Side-chain swaps in a nanobody against TrmJ

The starting design was a 120-residue nanobody (VHH) modelled against the tRNA (cytidine/uridine-2'-O-)-methyltransferase TrmJ from Verrucomicrobiota, possibly just one domain of that enzyme. All complex structures and binding effects were predicted by computation, and none was measured. Residues were numbered sequentially along each chain, without an antibody numbering scheme.

Target sequence: MSFRVNIENLSVILVEPTHPGNIGATARAMANMGVTDLRLVLPEEHLSEVAVKRAAHGLDVLKNASVHDHLTDALHDLHWVGGTTARNRKAQDRTVSLPDIAQAFPDHSCRMGLLFGRESSGLSNDELALCTALIHIPTHGKATSLNLSHAVMVTLYEMSRHYQPASATHGADVGSGIATVEELAGLRQHLESVLTQTDFMKTHQETGIMKRFDDFFARAQPTEHEIRMWRGMLHRVEITIRRSLENVSKQD

Starting nanobody: QVQLQESGGGLVQAGGSLRLSCAASGSISSFVVIDWDRQAPGKQRELVATIANNSYAYYADSVKGRFTISRDNAKNTVYLQMNSLKPEDTAVYYCNARRKPGPGDTEDYWGQGTQVTVSS

Predicted structure:
């Protein structure tokens, strides 16, 4: 049986939305599509009169939105993150066209997030690195980018084509064993440190090497247990490095 | 399990002021939003004011400019300062706090309410 989206485990995350009207319109689109979990990273005046008016019957989605200072906090409990990009990023294996989004779905039921960037500049490369999949929304007109709320609406519509029945499993069973974004971020930072300490990569070369690991982990979808195994291995490497440096220091 | 207790209600003459308090038995920093609602006799419960965890606030049109919502995370308390009170503000005032432990999973906590009566 092919994977189906659990609407109760679907979140929308906006990074630094600067126009309160777009935040309100996003909440309205979410309410229309039955999605209730809105997360805002450093939003502009999200409860202003403009935002509230644009939210209309989506006011509860807007009011109940969580607000975060850091993207990693907003994503910490999610297992799968689809980030939108205006560009077809040829160098990244994880890019999927929105009509084909089901090809990027996880193998197991999990907490899913859809990540949308700033109106003017979208998501940064560091923000895209936190995504499991990159979503390109094709357009056919002269304009190459969509209004933020329109991007949310068309993406939610494509997700809705894959909704599972309302009798779906409770969120407490979701992602049994699959690592969260927070757990993956911890491994990524730990790995980067060790690779730098061992001169496997030099500080100015880290972008290319870490990108390859990001692509690898996005494909692997490692379990929490596998993350712990990796971190244990890296810890053993760090101990060995420290002992080697202590021996050199004593000889000097 | 968080418990909410409202206080500060009472009888006041039109044009007067009251300050309502909503004290929580646990940390309020974990709530995404805290509301003050009110219900007058024979009427439906209505939203009065909302405060988000970043302290940005929203007010119903009927109270804008007269009421101010605020929070003190150190005391685990939310306040509603009510100025220029009118007889139509007479109602039981309720504190409501919401937590989101996961997507689509919302925990609602309600206080018992405190009576505010504004006489002519």
């Amino acid at each position: 049986m092919s994977f189906r989206v659990n609407i109760e485990n679907l979140s929308v995350i906006l990074v630094e939305p600067t126009h309160p009207g777009n935040i309100g319109a996003t909440a309205r689109a979410m309410a229309n599509m039955g999605v209730t979990d809105l997360r805002l990273v450093l939003p502009e005046e999200h409860l202003s009169e403009v935002a509230v008016k644009r939210a209309a019957h989506g006011l509860d989605v807007l009011k109940n939105a969580s607000v975060h200072d850091h993207l990693t906090d907003a994503l910490h409990d999610l297992h799968w993150v689809g980030g939108t990009t205006a560009r077809n990023r040829k160098a990244q294996d994880r890019t999927v066209s929105l009509p084909d989004i089901a090809q990027a779905f996880p193998d197991h039921s999990c907490r899913m997030g859809l990540l949308f960037g700033r109106e003017s500049s979208g998501l940064s490369n560091d923000e895209l690195a936190l995504c499991t999949a990159l979503i390109h929304i094709p357009t056919h007109g002269k304009a190459t980018s969509l209004n933020l709320s329109h991007a949310v609406m068309v993406t939610l519509y494509e997700m809705s084509r894959h909704y599972q029945p309302a009798s779906a499993t409770h969120g407490a069973d979701v992602g049994s064993g699959i690592a969260t974004v927070e757990e993956l971020a911890g491994l990524r930072q730990h790995l980067e440190s060790v690779l730098t300490q061992t001169d496997f990569m030099k500080t100015h070369q880290e972008t290319g090497i870490m990108k390859r690991f990001d692509d690898f982990f996005a494909r692997a979808q490692p379990t929490e247990h596998e993350i712990r195994m990796w971190r244990g291995m890296l810890h053993r490497v760090e101990i060995t490095i420290r002992r080697s440096l202590e021996n050199v220091s004593k000889q000097d | 399990q968080v418990q909410l207790q409202e206080s500060g209600g009472g009888l006041v003459q039109a044009g007067g002021s009251l300050r309502l308090s909503c004290a929580a038995s646990g940390s309020i920093s974990s709530f995404v939003v805290i509301d003050w609602d009110r219900q007058a006799p024979g009427k439906q419960r209505e939203l009065v004011a909302t405060i988000a965890n970043n302290s940005y606030a929203y007010y119903a049109d009927s109270v804008k400019g007269r009421f101010t919502i605020s929070r003190d995370n150190a005391k685990n308390t939310v306040y509603l300062q009510m100025n220029s009170l009118k007889p139509e503000d007479t109602a039981v005032y309720y504190c409501n706090a919401r937590r989101k432990p996961g997507p689509g999973d919302t925990e609602d906590y309600w206080g018992q309410g405190t009576q505010v009566t504004v006489s002519s």

The nanobody sat across a patch of helix, strand and loop. In CDR1, V32 rested on target N64 and S66, and D35 formed a salt bridge with target K63. In CDR2, N54 lay against target V67, Y56 against target E45, L47 and S48, and Y58 against target L47 and V52. Framework K64 paired with target E49, which also had the like-charged binder D61 nearby.

In CDR3, R98 hydrogen-bonded to target N64 while lying close to the positive target K63. Binder K100 made a salt bridge with target D37 and a hydrogen bond to the backbone of target N64. Binder P103 nestled against target N9, D37 and R111, and binder G104 bonded backbone to backbone with target E8. Each mutant was made from the best design at that point, called the parent sequence, and compared with it.

Mutant 1. The binder was modified through V33A in CDR1, and its predicted affinity rose. The valine had only grazed target K63 and N64, and the alanine grazed K63 alone. Further off, binder Y56 traded its contact with target S48 for one with H46. Removing a branched side chain that contributed little may have let the loops settle, though these small shifts did not clearly explain the gain. V33A entered the parent sequence.

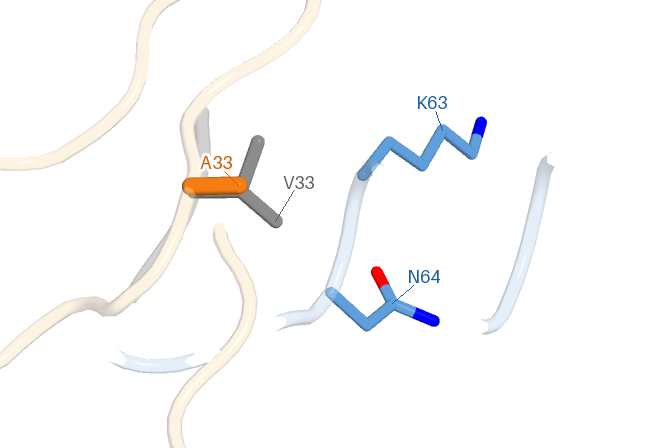
V33A beside target K63 and N64, with the old side chain in gray, the new one in orange and target residues in blue. Here and below, any dashes link polar atoms that lie close in one sampled model; the text follows the consensus of the predictions, so the two can differ.

Mutant 2. T50D and N53Q in CDR2, with P101A in CDR3, left the nanobody a much weaker predicted binder. T50 had lightly touched target L47 and K63, N53 had hydrogen-bonded to the backbone of target V67, and P101 had brushed target D77. The mutant could not be docked reliably, so its new contacts were unknown. An added charge, a longer amide and a looser loop were all plausible causes, and the three swaps were dropped together.

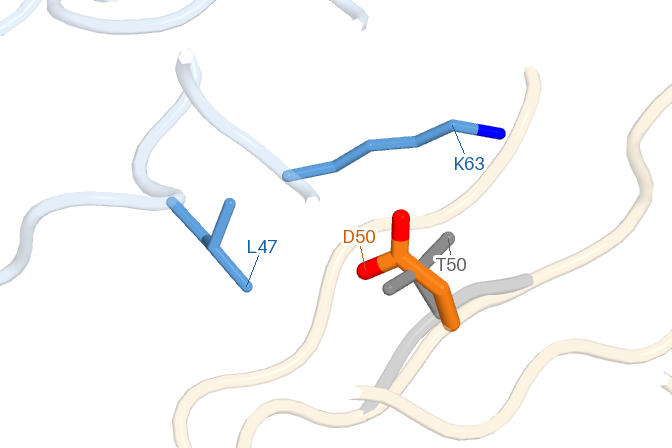
T50D overlaid on the parent's pose, with target L47 and K63.

Mutant 3. Relative to the parent sequence, N54A in CDR2 made the modelled interaction much weaker. The asparagine had rested against V67 on a target strand, and with alanine no dependable binding arrangement emerged. Since this was a lone swap, the asparagine evidently mattered, perhaps through that contact or by shaping the CDR2 turn. N54 stayed.

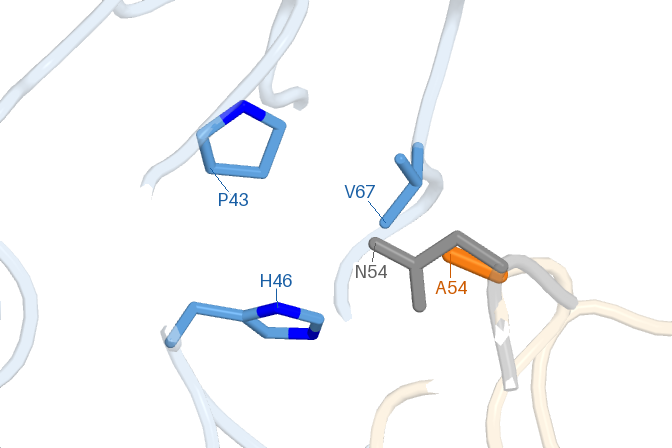
N54A overlaid on the parent's pose, near target P43, H46 and V67.

Mutant 4. With A52G in CDR2, computed affinity fell sharply. The alanine had skimmed target H46 and L47, whereas glycine skimmed only L47. Binder N53 gained packing on target V67 and binder N54 gained a hydrogen bond to target H46, so the contacts did not account for the loss. Glycine's extra backbone freedom may have been costly in this sequence context. The swap was not kept.

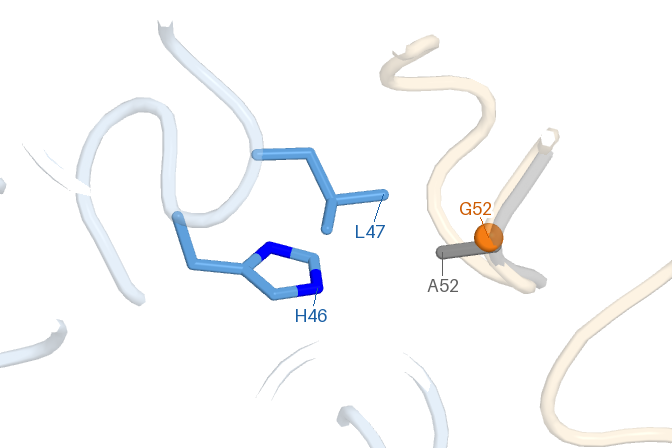
A52G next to target H46 and L47.

Mutant 5. P103R in CDR3 gave a far weaker binder in the prediction. The proline had fitted against target N9 and R111, and the arginine mutant found no convincing placement. A long cation could have been repelled by target R111, and the loop also lost the ring that restrained its backbone. The parent sequence kept P103.

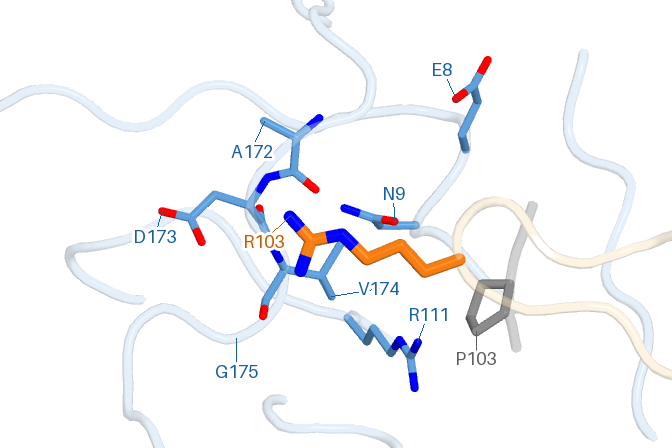
P103R overlaid on the parent's pose, with target E8, N9, R111 and A172 to G175.

Mutant 6. V32I in CDR1, together with A52I and Y56F in CDR2, weakened the predicted interaction greatly. V32 had sat on target N64 and S66, A52 had just reached target H46 and L47, and Y56 had covered target E45, H46 and L47. The model gave no trustworthy complex. Two swaps added bulk and the third removed a hydroxyl, so crowding was one possible cause, but no single swap could be blamed. None was retained.

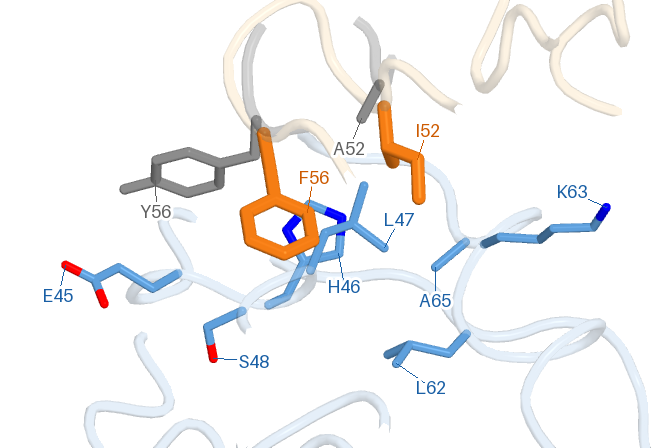
Y56F and A52I overlaid on the parent's pose, with target E45 to S48, L62, K63 and A65.

Mutant 7. When CDR1 received A33N, modelled affinity rose. The alanine had made only glancing contact with target K63, while the asparagine formed a hydrogen bond to target N64. A short amide can both donate and accept hydrogen bonds, which probably suited this polar stretch of target helix. N33 was carried forward.

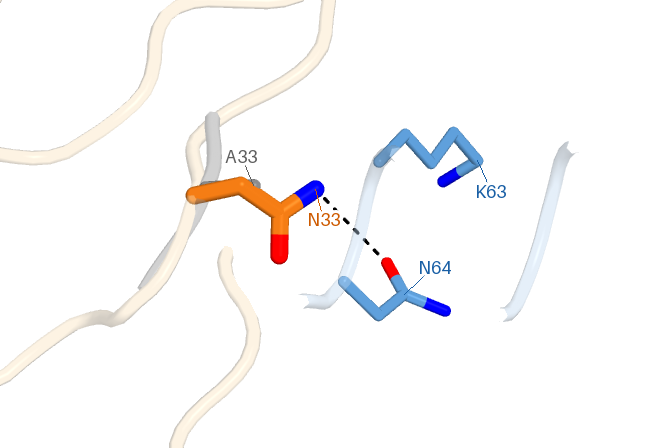
A33N facing target K63 and N64.

Mutant 8. A52L and N54S in CDR2, plus P101I in CDR3, left a binder expected to be much weaker. In the parent sequence, A52 had grazed target H46 and L47, N54 had leaned on target V67, and P101 had grazed target D77 and R111. The mutant's position on the target was too uncertain to read. Losing N54 might have been enough, given mutant 3, although the bulkier residue at 52 and the missing proline could also have contributed. All three were discarded.

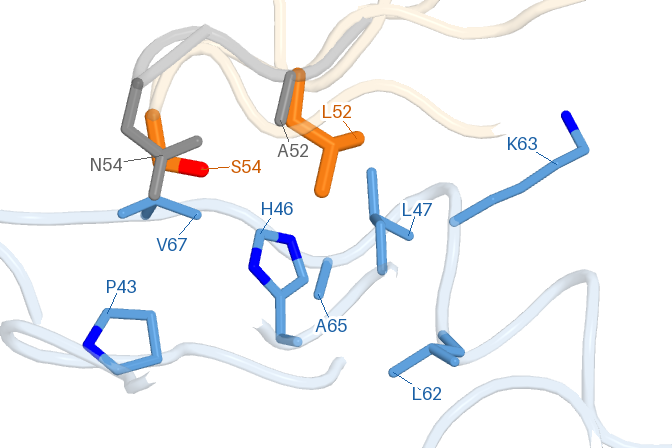
N54S and A52L overlaid on the parent's pose, with target P43, H46, L47, L62, K63, A65 and V67.

Mutant 9. A52G, now tried alongside N33, made the computed interaction weaker than the parent's. The glycine again kept a faint contact with target L47 and lost the one with H46, and binder N54 again hydrogen-bonded to target H46. The binder's own framework L47 also came away from target K63. The penalty was milder than in mutant 4, which suggested that the cost of glycine depended on the rest of the sequence. A52 remained.

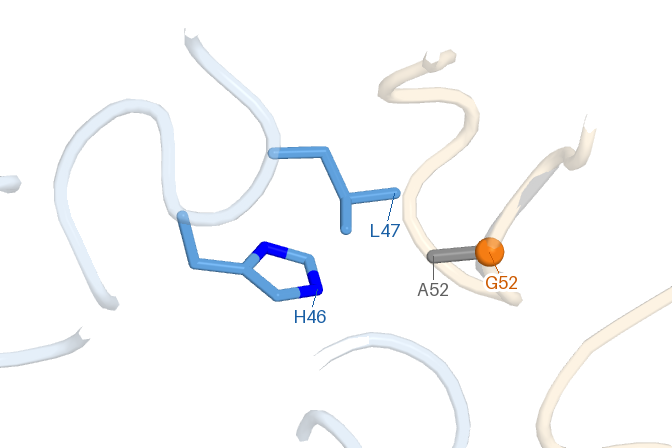
A52G in the N33 background, beside target H46 and L47.

Mutant 10. The binder was changed by Y56Q in CDR2, and its predicted affinity held about steady. Tyrosine had lain across target E45, H46 and L47, and glutamine still lay on H46 and L47. This target loop apparently did not require an aromatic ring, since a fairly long, neutral polar side chain served about as well. With no clear gain, the parent sequence was unchanged.

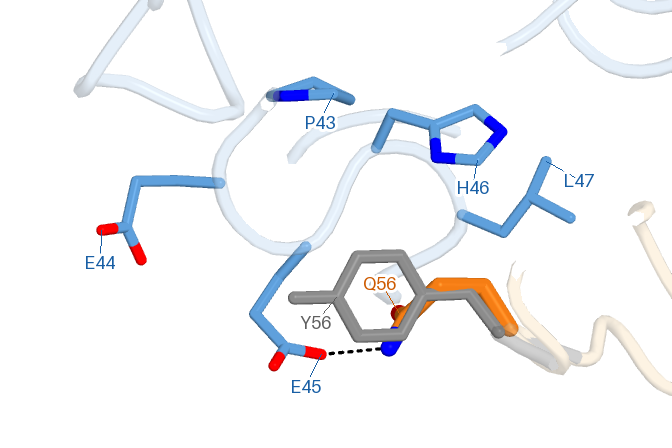
Y56Q along target P43 to L47.

Mutant 11. R98Q in CDR3 left the nanobody a far weaker binder in the model. Arginine had both hydrogen-bonded to and packed against target N64, despite the nearby positive charge of target K63. Glutamine removed that like-charge pairing and kept a hydrogen bond, but lost the packing. The arginine's reach, or its support of the binder's own structure, may have outweighed any repulsion. R98 was retained.

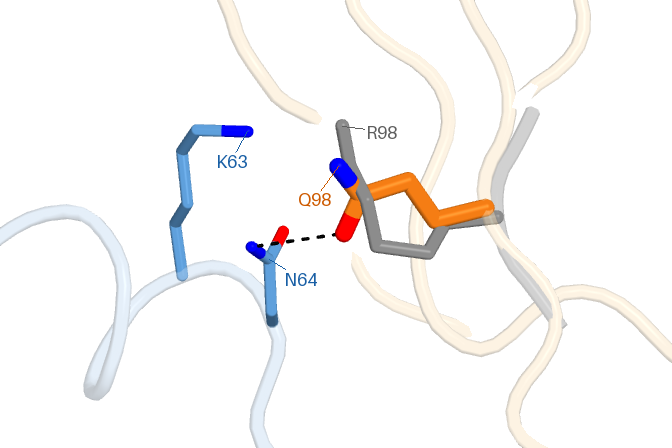
R98Q near target K63 and N64.

Mutant 12. Compared with the parent sequence, P103S in CDR3 made the predicted interaction much weaker. Serine held no consistent contact in place of the proline's packing on target N9 and R111, and neighboring binder G104 lost its backbone hydrogen bond to target E8. A new bond from binder N33 to the backbone of target K63 did not compensate. Read with mutant 5, this suggested that proline both supplied a contact surface and held the CDR3 tip in position. The swap was rejected.

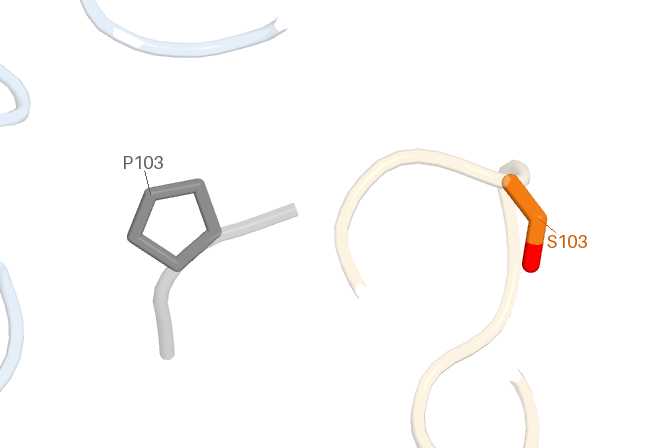
P103S with the old binder overlaid on the new pose, where no target residue was near enough to draw.

Mutant 13. On introducing N33H in CDR1 with N54S and Y56D in CDR2, expected affinity dropped steeply. The swaps replaced the residue bonded to target N64, the one resting on target V67, and the one covering target E45 to L47. No reliable complex was obtained. Aspartate near target E45 could have been repelled, and N54 was again missing, but the effects could not be separated. The parent sequence stood.

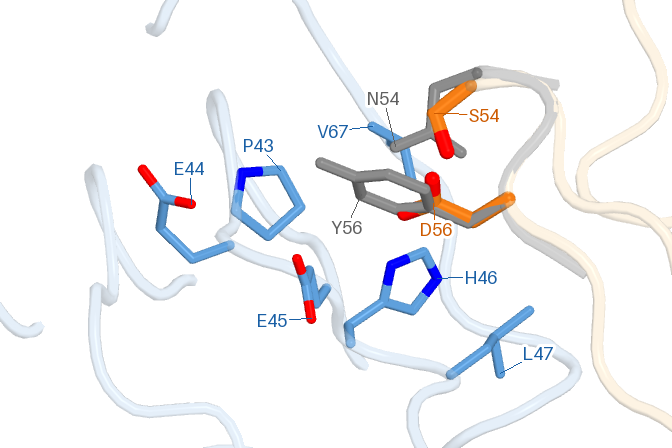
Y56D and N54S overlaid on the parent's pose, with target P43 to L47 and V67.

Mutant 14. N54L in CDR2, with K100N and P101H in CDR3, produced a much weaker predicted binder. K100 had formed the salt bridge to target D37 and had packed on target N64 while bonding to its backbone. N54 had contacted target V67, and P101 had only brushed target D77 and R111. The mutant did not settle convincingly on the target. A short, neutral asparagine at 100 could not have made that salt bridge, though the other swaps may have shared the blame. None was kept.

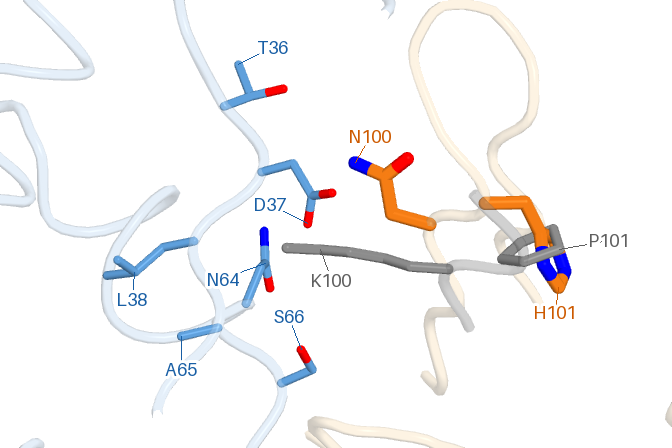
K100N and P101H overlaid on the parent's pose, with target T36 to L38 and N64 to S66.

Mutant 15. Against the parent sequence, T106L in CDR3 made the modelled interaction stronger. Threonine had made no lasting contact, whereas the longer leucine reached target N64. Binder N33 gained a hydrogen bond to the backbone of target K63, binder T50 packed on K63, and binder K100 bonded to the backbone of target L38. In exchange, binder L47 lost its packing on target K63 and binder R98 its packing on target N64. The added nonpolar surface seemed to help reseat the binder around this helix. L106 joined the parent sequence.

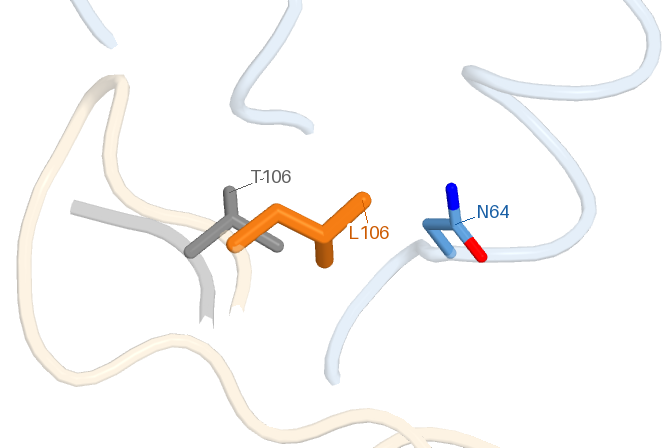
T106L beside target N64.

Mutant 16. The binder was modified through N33A in CDR1 with A52G and Y56Q in CDR2, and its computed affinity rose. Position 33 gave up its hydrogen bonds to target K63 and N64, and G52 only skimmed target L47. Q56 kept the tyrosine's packing on target E45, H46 and L47, while adding hydrogen bonds to the H46 side chain and the backbones of H46 and L47. Binder N53 gained packing on target V67 and binder R98 regained it on target N64, which binder L106 no longer packed against. Glycine may have let CDR2 adjust so that glutamine could make these bonds. However, A52G alone had hurt and Y56Q alone had been neutral, so the gain belonged to the combination in this background. All three were kept.

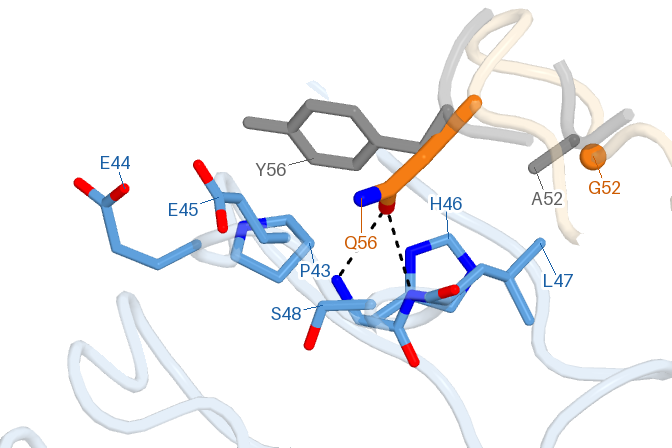
Y56Q and A52G along target P43 to S48.

Mutant 16 was the best design overall, with a confidently modelled interface and much stronger predicted binding than the start. It differed from the starting nanobody by V33A, A52G, Y56Q and T106L.

Final nanobody: QVQLQESGGGLVQAGGSLRLSCAASGSISSFVAIDWDRQAPGKQRELVATIGNNSQAYYADSVKGRFTISRDNAKNTVYLQMNSLKPEDTAVYYCNARRKPGPGDLEDYWGQGTQVTVSS

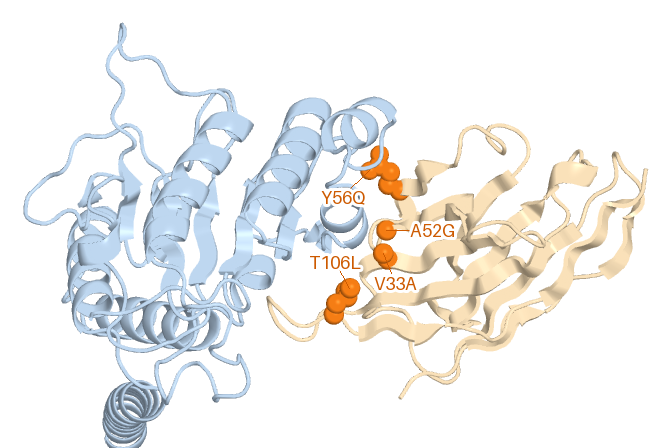
The whole final complex, with the target in pale blue, the binder in pale orange and the side chains that differ from the start as orange spheres.

For this target, the predictions favored keeping three binder residues for which every lone swap was very costly: N54 against target V67, the long R98 at target N64, and the rigid P103 against target N9 and R111, with G104 beside it bonding to target E8. The final model also retained salt bridges from binder D35, K64 and K100 to target K63, E49 and D37 respectively, and nonpolar contacts from binder V32 and Y58. None of those five positions was tested alone.

The favored changes were alanine or asparagine in place of valine at binder 33, and leucine in place of threonine at binder 106. At binder 56, tyrosine or a neutral glutamine suited the target's E45 to L47 loop, with glutamine bonding to its backbone in the final combination. Binder 52 was best kept small, and glycine there was favored only in that combination. The predictions argued against lone glycine swaps at 52, against replacing R98 just to relieve a like charge, and against disturbing N54 or P103. Bulky residues at 52 and aspartate at 50 or 56 also looked unfavorable, though they appeared only among other swaps.